# Nanobody variants against a sugar epimerase

The starting design is a 119-residue nanobody with no reliably predicted position on its target, a putative N-acetylmannosamine-6-phosphate 2-epimerase. However plausible, all structures and binding effects here are computed, not measured.

Target sequence: MSFLKKLKGPFVVSCQALEDEPLHSSEIMAKMAIAAEMGGADGIRANSVSDIQAIKQAVDLPVVGILKRDYDDSDVFITATKKELDELFTSSVDMIALDATSRKRPNGETLASLVAYAKQTRPDIELMADVSSVEEAVEAEKLGFDCVSTTLIGYTKETEGQSLFDDHFKRLKEMRKRLSIPVVAEGKLNTPELATSALLNGADFIVVGSAITRPQLITATFKQAIDQRHKG

Starting binder: QVQLVESGGGLVQPGGSLRLSCAASGREFDKHVMNWVRQPPGKGLEWVSGIKSRSGRTTYADSVEGRFTIIRDNDKKMVYLQMTSLKTEDTAVYYCARTFGYFGEILYEGQGTQVTVSS

This is the structural model for those sequences.
Amino acid sequence: MSFLKKLKGPFVVSCQALEDEPLHSSEIMAKMAIAAEMGGADGIRANSVSDIQAIKQAVDLPVVGILKRDYDDSDVFITATKKELDELFTSSVDMIALDATSRKRPNGETLASLVAYAKQTRPDIELMADVSSVEEAVEAEKLGFDCVSTTLIGYTKETEGQSLFDDHFKRLKEMRKRLSIPVVAEGKLNTPELATSALLNGADFIVVGSAITRPQLITATFKQAIDQRHKG
Amino acid sequence: QVQLVESGGGLVQPGGSLRLSCAASGREFDKHVMNWVRQPPGKGLEWVSGIKSRSGRTTYADSVEGRFTIIRDNDKKMVYLQMTSLKTEDTAVYYCARTFGYFGEILYEGQGTQVTVSS
């Protein structure tokens, strides 16, 4: 059964910790997914084959997987090449998310060839397009992605400084109007109010990560507020 | 774990120059894109510049391109930001940070270094 059919509600939690973060461990990410499930998450987004496998064994939630890998010749790092797809195919992932921006990929690979390859090799696995613009979202639908996510708004050179919620979610609303596949809101949804607003302004479901699953970043937000209590 | 310590900030007149330094600790320094980000008064963090680990490829925010140069020294685990032709809008606390790619989730530690551009 597909990720989209398994997803019982609109709330996906991203459980990720990079190599030099204190919680970098597949065992810890599995426990993080259990906590998210106890808190009411309807699905999980996860990075790496080992984390995906540990999470799938620990919770009964659909999982969208990525594989982050940095390439010196490209700014694309989310499931950037065929290599990352092949690795993810060895997991029990329900959906794979890929960077679906117009930026050049490593090794001269193209997004179109990766989507075609994935659909030919594993037609049972759905695809999510992580985009930075409405035009990239429209192109991703044409290429055959099963849903589109706002993940990279504010995370490319062209969108630096921008946020999903700018101009009352203008881009999210536009994506909703122009696309027939589900639209996912992800990126800087750092409060329950912003997350709820994204659903009210066109998202079919949301993904929240660092505001839930990265305690060192959560701690920093408290520290900054505390340090500034007497200023102004 | 990685600690990042910024230094080299100060008060400078418009048109002036400063060089910021970032000392990194930990064994993962050479596996990551290193970045400078800044927080102007009363605003959120904004990305300034990034540099790839092995190739040394750089990228810059439009607002600083041509004026700022990012440099890294993997042997010394140092990142630098050479700033020239400074403007009052460059006033901010500057942090160095690591990410996947230039624009991944920005993580920073320490207190940063204050740059104030004022007559």
């Amino acid at each position: 059964m597909s990720f989209l059919k398994k997803l019982k509600g609109p709330f996906v939690v991203s459980c990720q910790a990079l190599e030099d973060e204190p919680l970098h461990s597949s065992e810890i990410m599995a426990k993080m997914a259990i906590a998210a499930e106890m808190g009411g998450a309807d699905g999980i987004r996860a990075n790496s084959v080992s984390d995906i496998q540990a999470i799938k064994q620990a919770v009964d939630l659909p999982v969208v997987g990525i594989l982050k890998r940095d390439y010196d010749d490209s700014d694309v790092f989310i499931t950037a090449t065929k290599k990352e797809l092949d690795e993810l195919f060895t997991s029990s992932v329900d959906m794979i998310a890929l960077d679906a921006t117009s930026r050049k990929r490593p090794n001269g690979e193209t997004l179109a060839s990766l989507v075609a390859y994935a659909k030919q090799t594993r037609p049972d696995i759905e695809l999510m397009a992580d985009v930075s613009s409405v035009e990239e979202a429209v192109e991703a639908e044409k290429l055959g992605f099963d849903c589109v996510s706002t993940t990279l708004i504010g995370y490319t050179k062209e969108t630096e400084g921008q946020s999903l919620f700018d101009d009352h979610f203008k881009r999210l609303k536009e994506m909703r109007k122009r696309l027939s596949i589900p639209v996912v809101a992800e990126g800087k949804l750092n409060t329950p109010e912003l997350a709820t607003s994204a659903l009210l302004n066109g998202a079919d479901f949301i993904v929240v990560g660092s505001a839930i699953t990265r305690p060192q970043l959560i701690t920093a937000t408290f520290k900054q507020a505390i340090d500034q209590r007497h200023k102004g | 774990q990685v600690q990042l310590v910024e230094s080299g900030g100060g008060l400078v007149q418009p048109g002036g120059s400063l060089r910021l330094s970032c000392a990194a600790s930990g064994r993962e320094f050479d596996k990551h894109v290193m970045n400078w980000v800044r927080q102007p008064p009363g605003k959120g963090l904004e990305w300034v510049s990034g540099i790839k680990s092995r190739s040394g490829r750089t990228t810059y925010a439009d607002s600083v391109e041509g004026r700022f140069t990012i440099i890294r020294d993997n042997d010394k685990k140092m990142v630098y930001l050479q700033m020239t032709s400074l403007k009052t809008e460059d006033t901010a606390v500057y942090y160095c940070a690591r990410t996947f790619g230039y624009f991944g989730e920005i993580l920073y530690e320490g207190q940063g270094t204050q740059v104030t551009v004022s007559s």

Numbering is sequential along each chain, not by antibody convention. CDR1, CDR2 and CDR3 are the binder's recognition loops. Each mutant is compared with the current lead, initially the starting design.

## 1. Glu28 to Lys

Problem: Binder Glu28, in CDR1, has no dependable contacts. Should a swap to Lys bind worse than the current lead?

Solution: Yes, it is predicted to bind worse. Neither design settles into place, so contacts cannot explain the cost of reversing this charge.

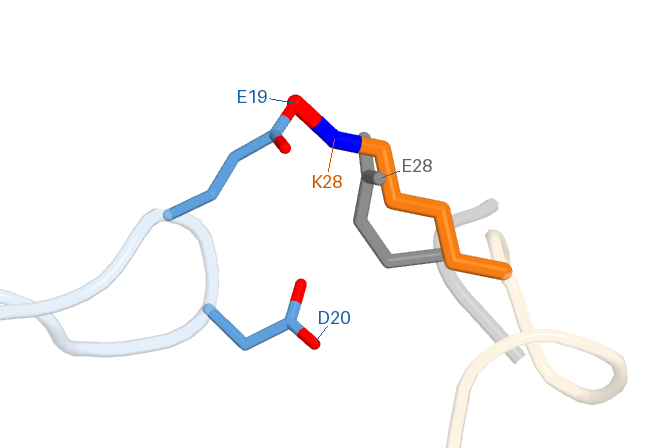
Glu28 to Lys, with the old side chain gray, the new one orange, and target Glu19 and Asp20 blue. Each close-up shows one of several predicted models, with close polar atoms joined by dashes; some don't hold up in repeat predictions, and the text doesn't count them.

## 2. Glu28 to Arg

Problem: Is the binder worse with Glu28 swapped to Arg, whose positive charge is more spread out?

Solution: Yes, modelled binding is worse, again without a trustworthy pose. Neither positive side chain appears to suit this background.

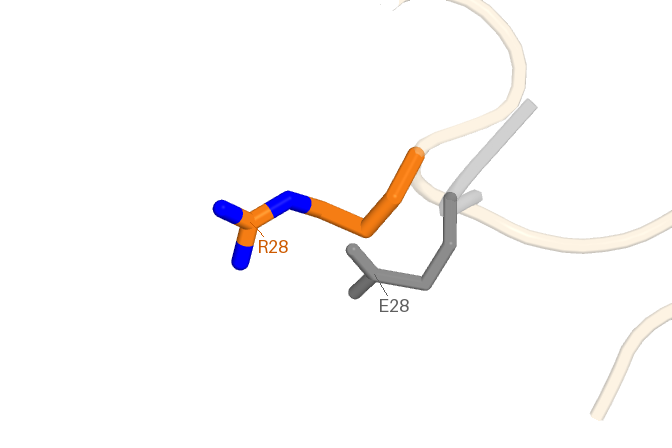
Glu28 to Arg, with the old binder overlaid on the new pose and no target residue close enough to draw.

## 3. Gly104 to Glu

Problem: Does swapping CDR3's Gly104, which has no established partner, to Glu cost any binding?

Solution: Yes, predicted binding drops. Added bulk or charge may be unwelcome, but placement remains too uncertain to tell.

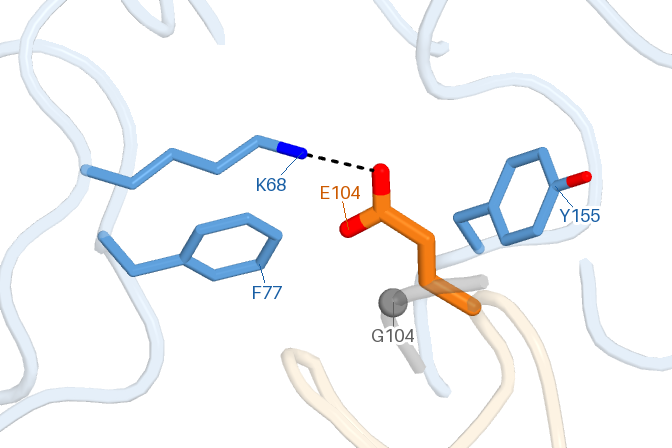
Gly104 to Glu, with target Lys68, Phe77 and Tyr155.

## 4. Lys31 to Arg, Phe100 to Val, Gly104 to Leu

Problem: These swaps keep a positive charge in CDR1 while removing a ring and adding a branched side chain in CDR3. With the old contacts unknown, how do they look?

Solution: Poor; computed binding deteriorates. No clear pose emerges, and no single swap can be blamed.

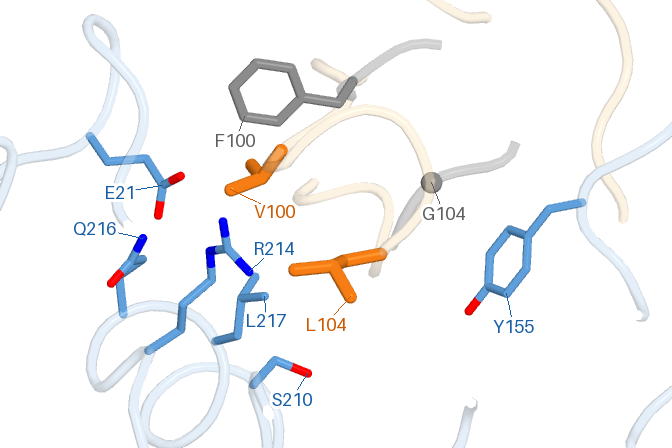
Phe100 to Val and Gly104 to Leu, overlaid in the new pose near target Glu21, Tyr155, Arg214 and Leu217.

## 5. Val33 to Ala, Ser55 to Gly, Phe103 to Tyr

Problem: Is trimming side chains in CDR1 and CDR2 of the unplaced binder, while adding a hydroxyl in CDR3, likely to hurt?

Solution: Yes, it is expected to hurt, with no reliable contacts to say why. The starting design remains the current lead.

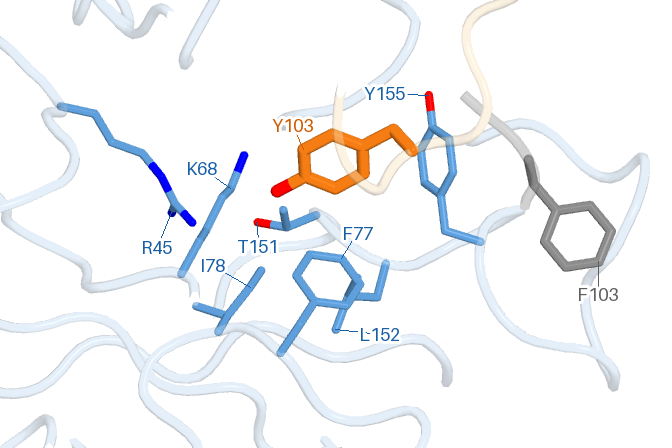
Phe103 to Tyr, overlaid in the new pose near target Lys68, Phe77, Leu152 and Tyr155.

## 6. Phe100 to Tyr

Problem: CDR3's Phe100 has no assignable contacts. Should a swap to Tyr bind worse?

Solution: No, it is predicted to bind better and becomes the current lead. The binder now takes a definite pose, with Tyr100 against target Leu18, Lys68, Arg69, Asp70 and Phe77. A ring bearing a hydroxyl plausibly suits this mix of oily and charged loop residues, though no specific hydrogen bond accounts for the gain.

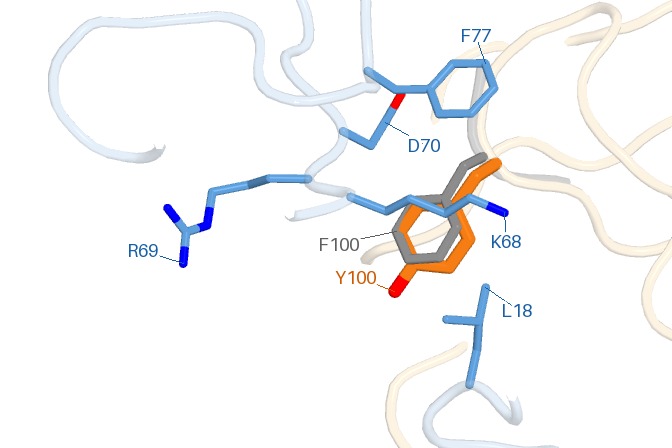
Phe100 to Tyr, with target Leu18, Lys68, Arg69, Asp70 and Phe77.

## 7. Tyr102 to Ile, Ile106 to Thr, Tyr108 to Arg

Problem: In CDR3, Tyr102 rests on target Asp75, Ile106 grazes target Leu217, and Tyr108 lies against target Asp20. Is the binder worse after these swaps?

Solution: Yes, predicted binding is far worse, and the pose becomes uncertain. Losing two contacting rings may be responsible, but the effects cannot be separated.

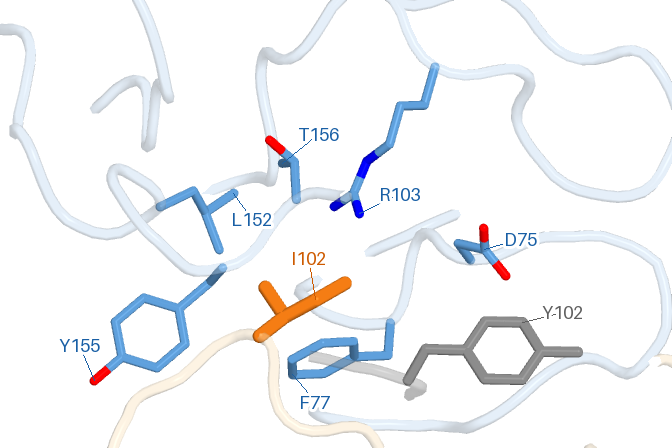
Tyr102 to Ile, overlaid on the earlier pose near target Asp75, Phe77 and Tyr155.

## 8. Glu28 to Lys, with Tyr100 present

Problem: Binder Glu28 now touches target Glu19, bringing two negative charges together. Does a swap to Lys cost anything?

Solution: Yes, a great deal of predicted binding is lost, along with the defined pose. Charge pairing suggests the opposite, so the contacts leave this unexplained.

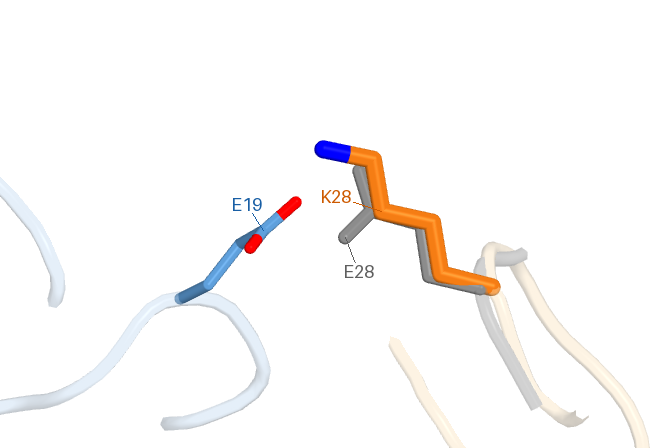
Glu28 to Lys, overlaid on the earlier pose beside target Glu19.

## 9. Glu28 to Lys, Tyr100 to Phe, Tyr102 to Met

Problem: Binder Glu28 meets target Glu19, Tyr100 occupies the patch around target Phe77, and Tyr102 touches target Asp75. How does this combination look?

Solution: Very promising: modelled binding improves greatly, making this the current lead. Lys28 forms a salt bridge with target Glu19, while Phe100 and Met102 keep their predecessors' partners.

Elsewhere, binder His32 gains packing and a hydrogen bond with target Asp20, and binder Arg57 hydrogen-bonds to the target's Asp72 backbone. Binder Val2 and Leu107 leave target Asp20 and Glu21, respectively. Lys28 with Phe100 fares poorly in mutant 1, which differs from this one only at position 102. That points to Met102, whose flexibility may let the loops seat better.

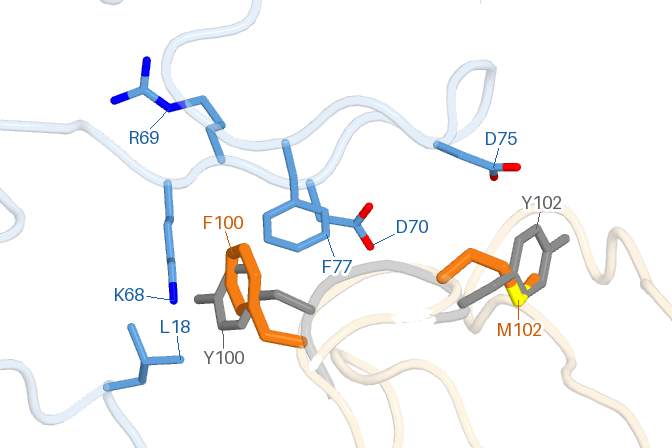
Tyr100 to Phe and Tyr102 to Met, with target Leu18, Lys68, Arg69, Asp70, Asp75 and Phe77.

## 10. Lys28 to Leu, Gly56 to Phe, Gly104 to Ala

Problem: Binder Lys28 pairs with target Glu19, CDR2's Gly56 has no consistent partner, and Gly104 just brushes target Phe77 and Tyr155. Are these swaps likely to hurt?

Solution: No, they are predicted to help, and all three carry forward. Leu28 gives up the salt bridge but lies against target Glu19 and Asp20. Ala104 settles onto target Phe77, while Phe56 finds no lasting contact. Closer packing may explain the gain, though no swap is isolated.

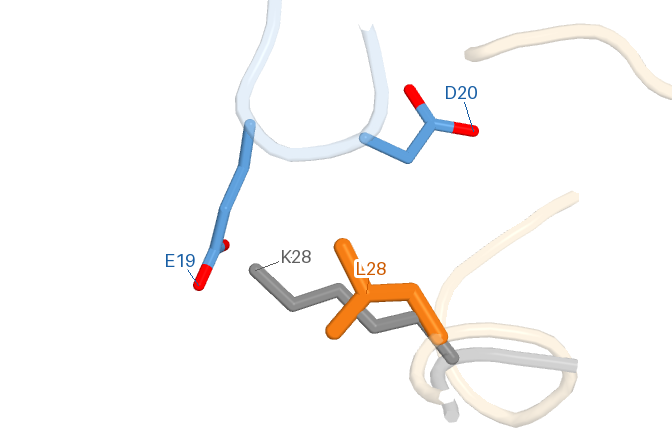
Lys28 to Leu, with target Glu19 and Asp20.

## 11. Leu28 to Tyr

Problem: Binder Leu28 sits against target Glu19 and Asp20. Should Tyr bind worse there?

Solution: Yes, it is expected to bind far worse than the current lead. No dependable pose remains, perhaps because the large, rigid ring fits this target loop poorly.

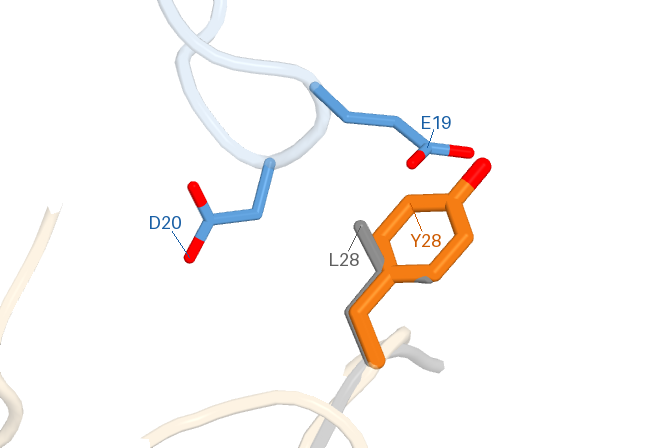
Leu28 to Tyr, overlaid on the earlier pose beside target Glu19 and Asp20.

## 12. Lys31 to Leu

Problem: CDR1's Lys31 makes no persistent target contact. Is the binder worse with Leu?

Solution: Yes, computed binding is far worse, and placement becomes unclear. Direct contacts do not explain this; the lysine might support the loop's shape or attract the acidic target surface from a distance.

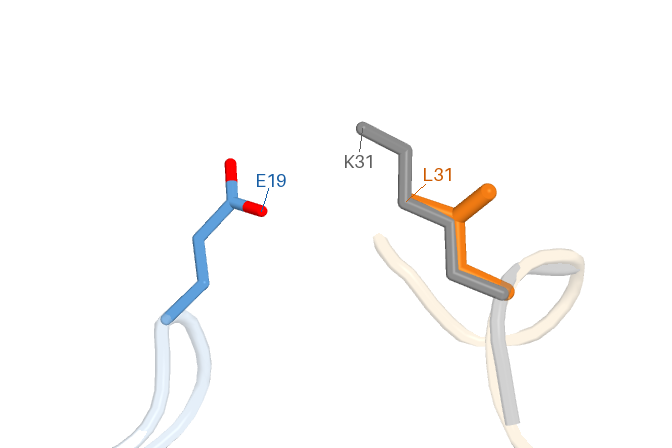
Lys31 to Leu, overlaid on the earlier pose near target Glu19.

## 13. Phe100 to Glu, Phe103 to Asn, Ala104 to Arg

Problem: Binder Phe100 and Ala104 share target Phe77, while Phe103 touches target Asp75, Tyr155, Thr156 and Lys157. Does making all three polar cost binding?

Solution: Yes, the predicted loss is large. The binder shifts, and Glu100 hydrogen-bonds to target Gln216 but approaches the like charge of target Glu21. Asn103 and Arg104 touch only target Tyr155, while binder Leu28 and Met102 lose target Asp20 and Asp75, respectively. Together, the swaps probably dismantle CDR3's nonpolar packing.

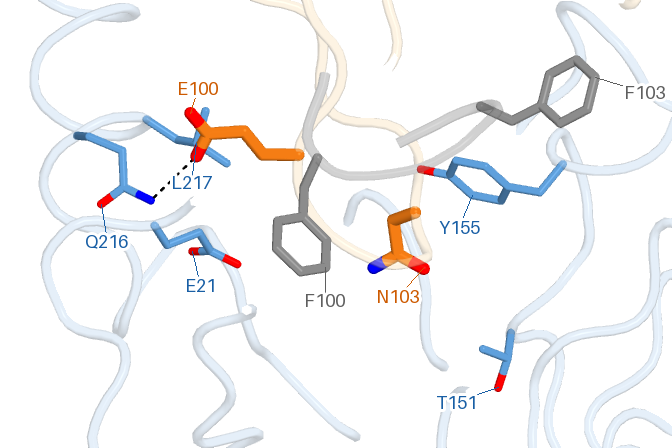
Phe100 to Glu and Phe103 to Asn, overlaid in the new pose near target Glu21, Tyr155 and Gln216.

## 14. Phe100 to Glu

Problem: Binder Phe100 nestles among target Leu18, Lys68, Arg69, Asp70 and Phe77. How does its swap to Glu look alone?

Solution: Very poor; predicted binding falls sharply, leaving no credible pose. The nearby positive charges apparently cannot compensate for losing the ring.

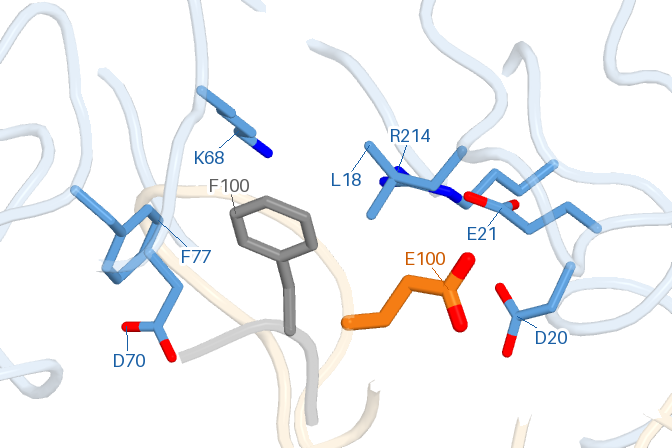
Phe100 to Glu, overlaid on the earlier pose near target Leu18, Lys68, Asp70 and Phe77.

## What the predictions favor

The best design is mutant 10: QVQLVESGGGLVQPGGSLRLSCAASGRLFDKHVMNWVRQPPGKGLEWVSGIKSRSFRTTYADSVEGRFTIIRDNDKKMVYLQMTSLKTEDTAVYYCARTFGMFAEILYEGQGTQVTVSS

It differs from the start by Leu28, Phe56, Met102 and Ala104. Its predicted binding is far better, with moderate confidence in the interface.

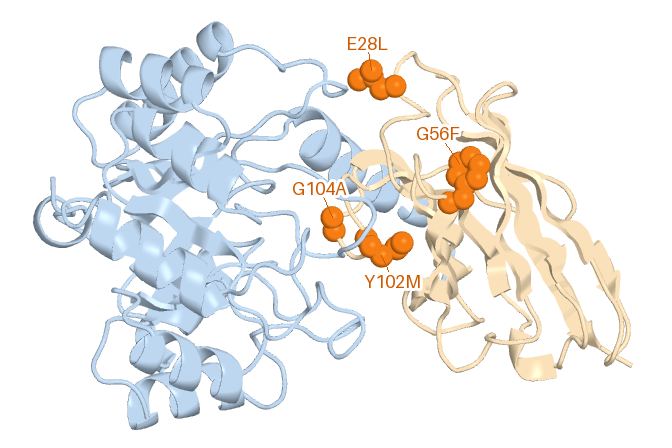
The final complex, with the target pale blue, the binder pale orange, and side chains changed from the start as orange spheres.

The predictions favor a nonpolar CDR3 core. That means an aromatic ring at binder position 100 against target Leu18 and Phe77, flexible Met at 102, and, on evidence from combined swaps only, Phe at 103 and small Ala at 104. In CDR1, they favor keeping Lys31, while the choice at 28 depends on context, with Leu in the best combination.

Modelled salt bridges, none tested individually, surround this core: binder Lys52, Arg57 and Arg98 meet target Asp70, Asp75 and Asp20, and binder Asp62 and Glu105 meet target Lys157 and Arg214. Binder His32 and Tyr108 add hydrogen bonds to target Asp20.

The predictions argue against giving the binder Glu at 100 or 104, Tyr at 28 or Leu at 31, and against relying on charge reversal at 28 alone.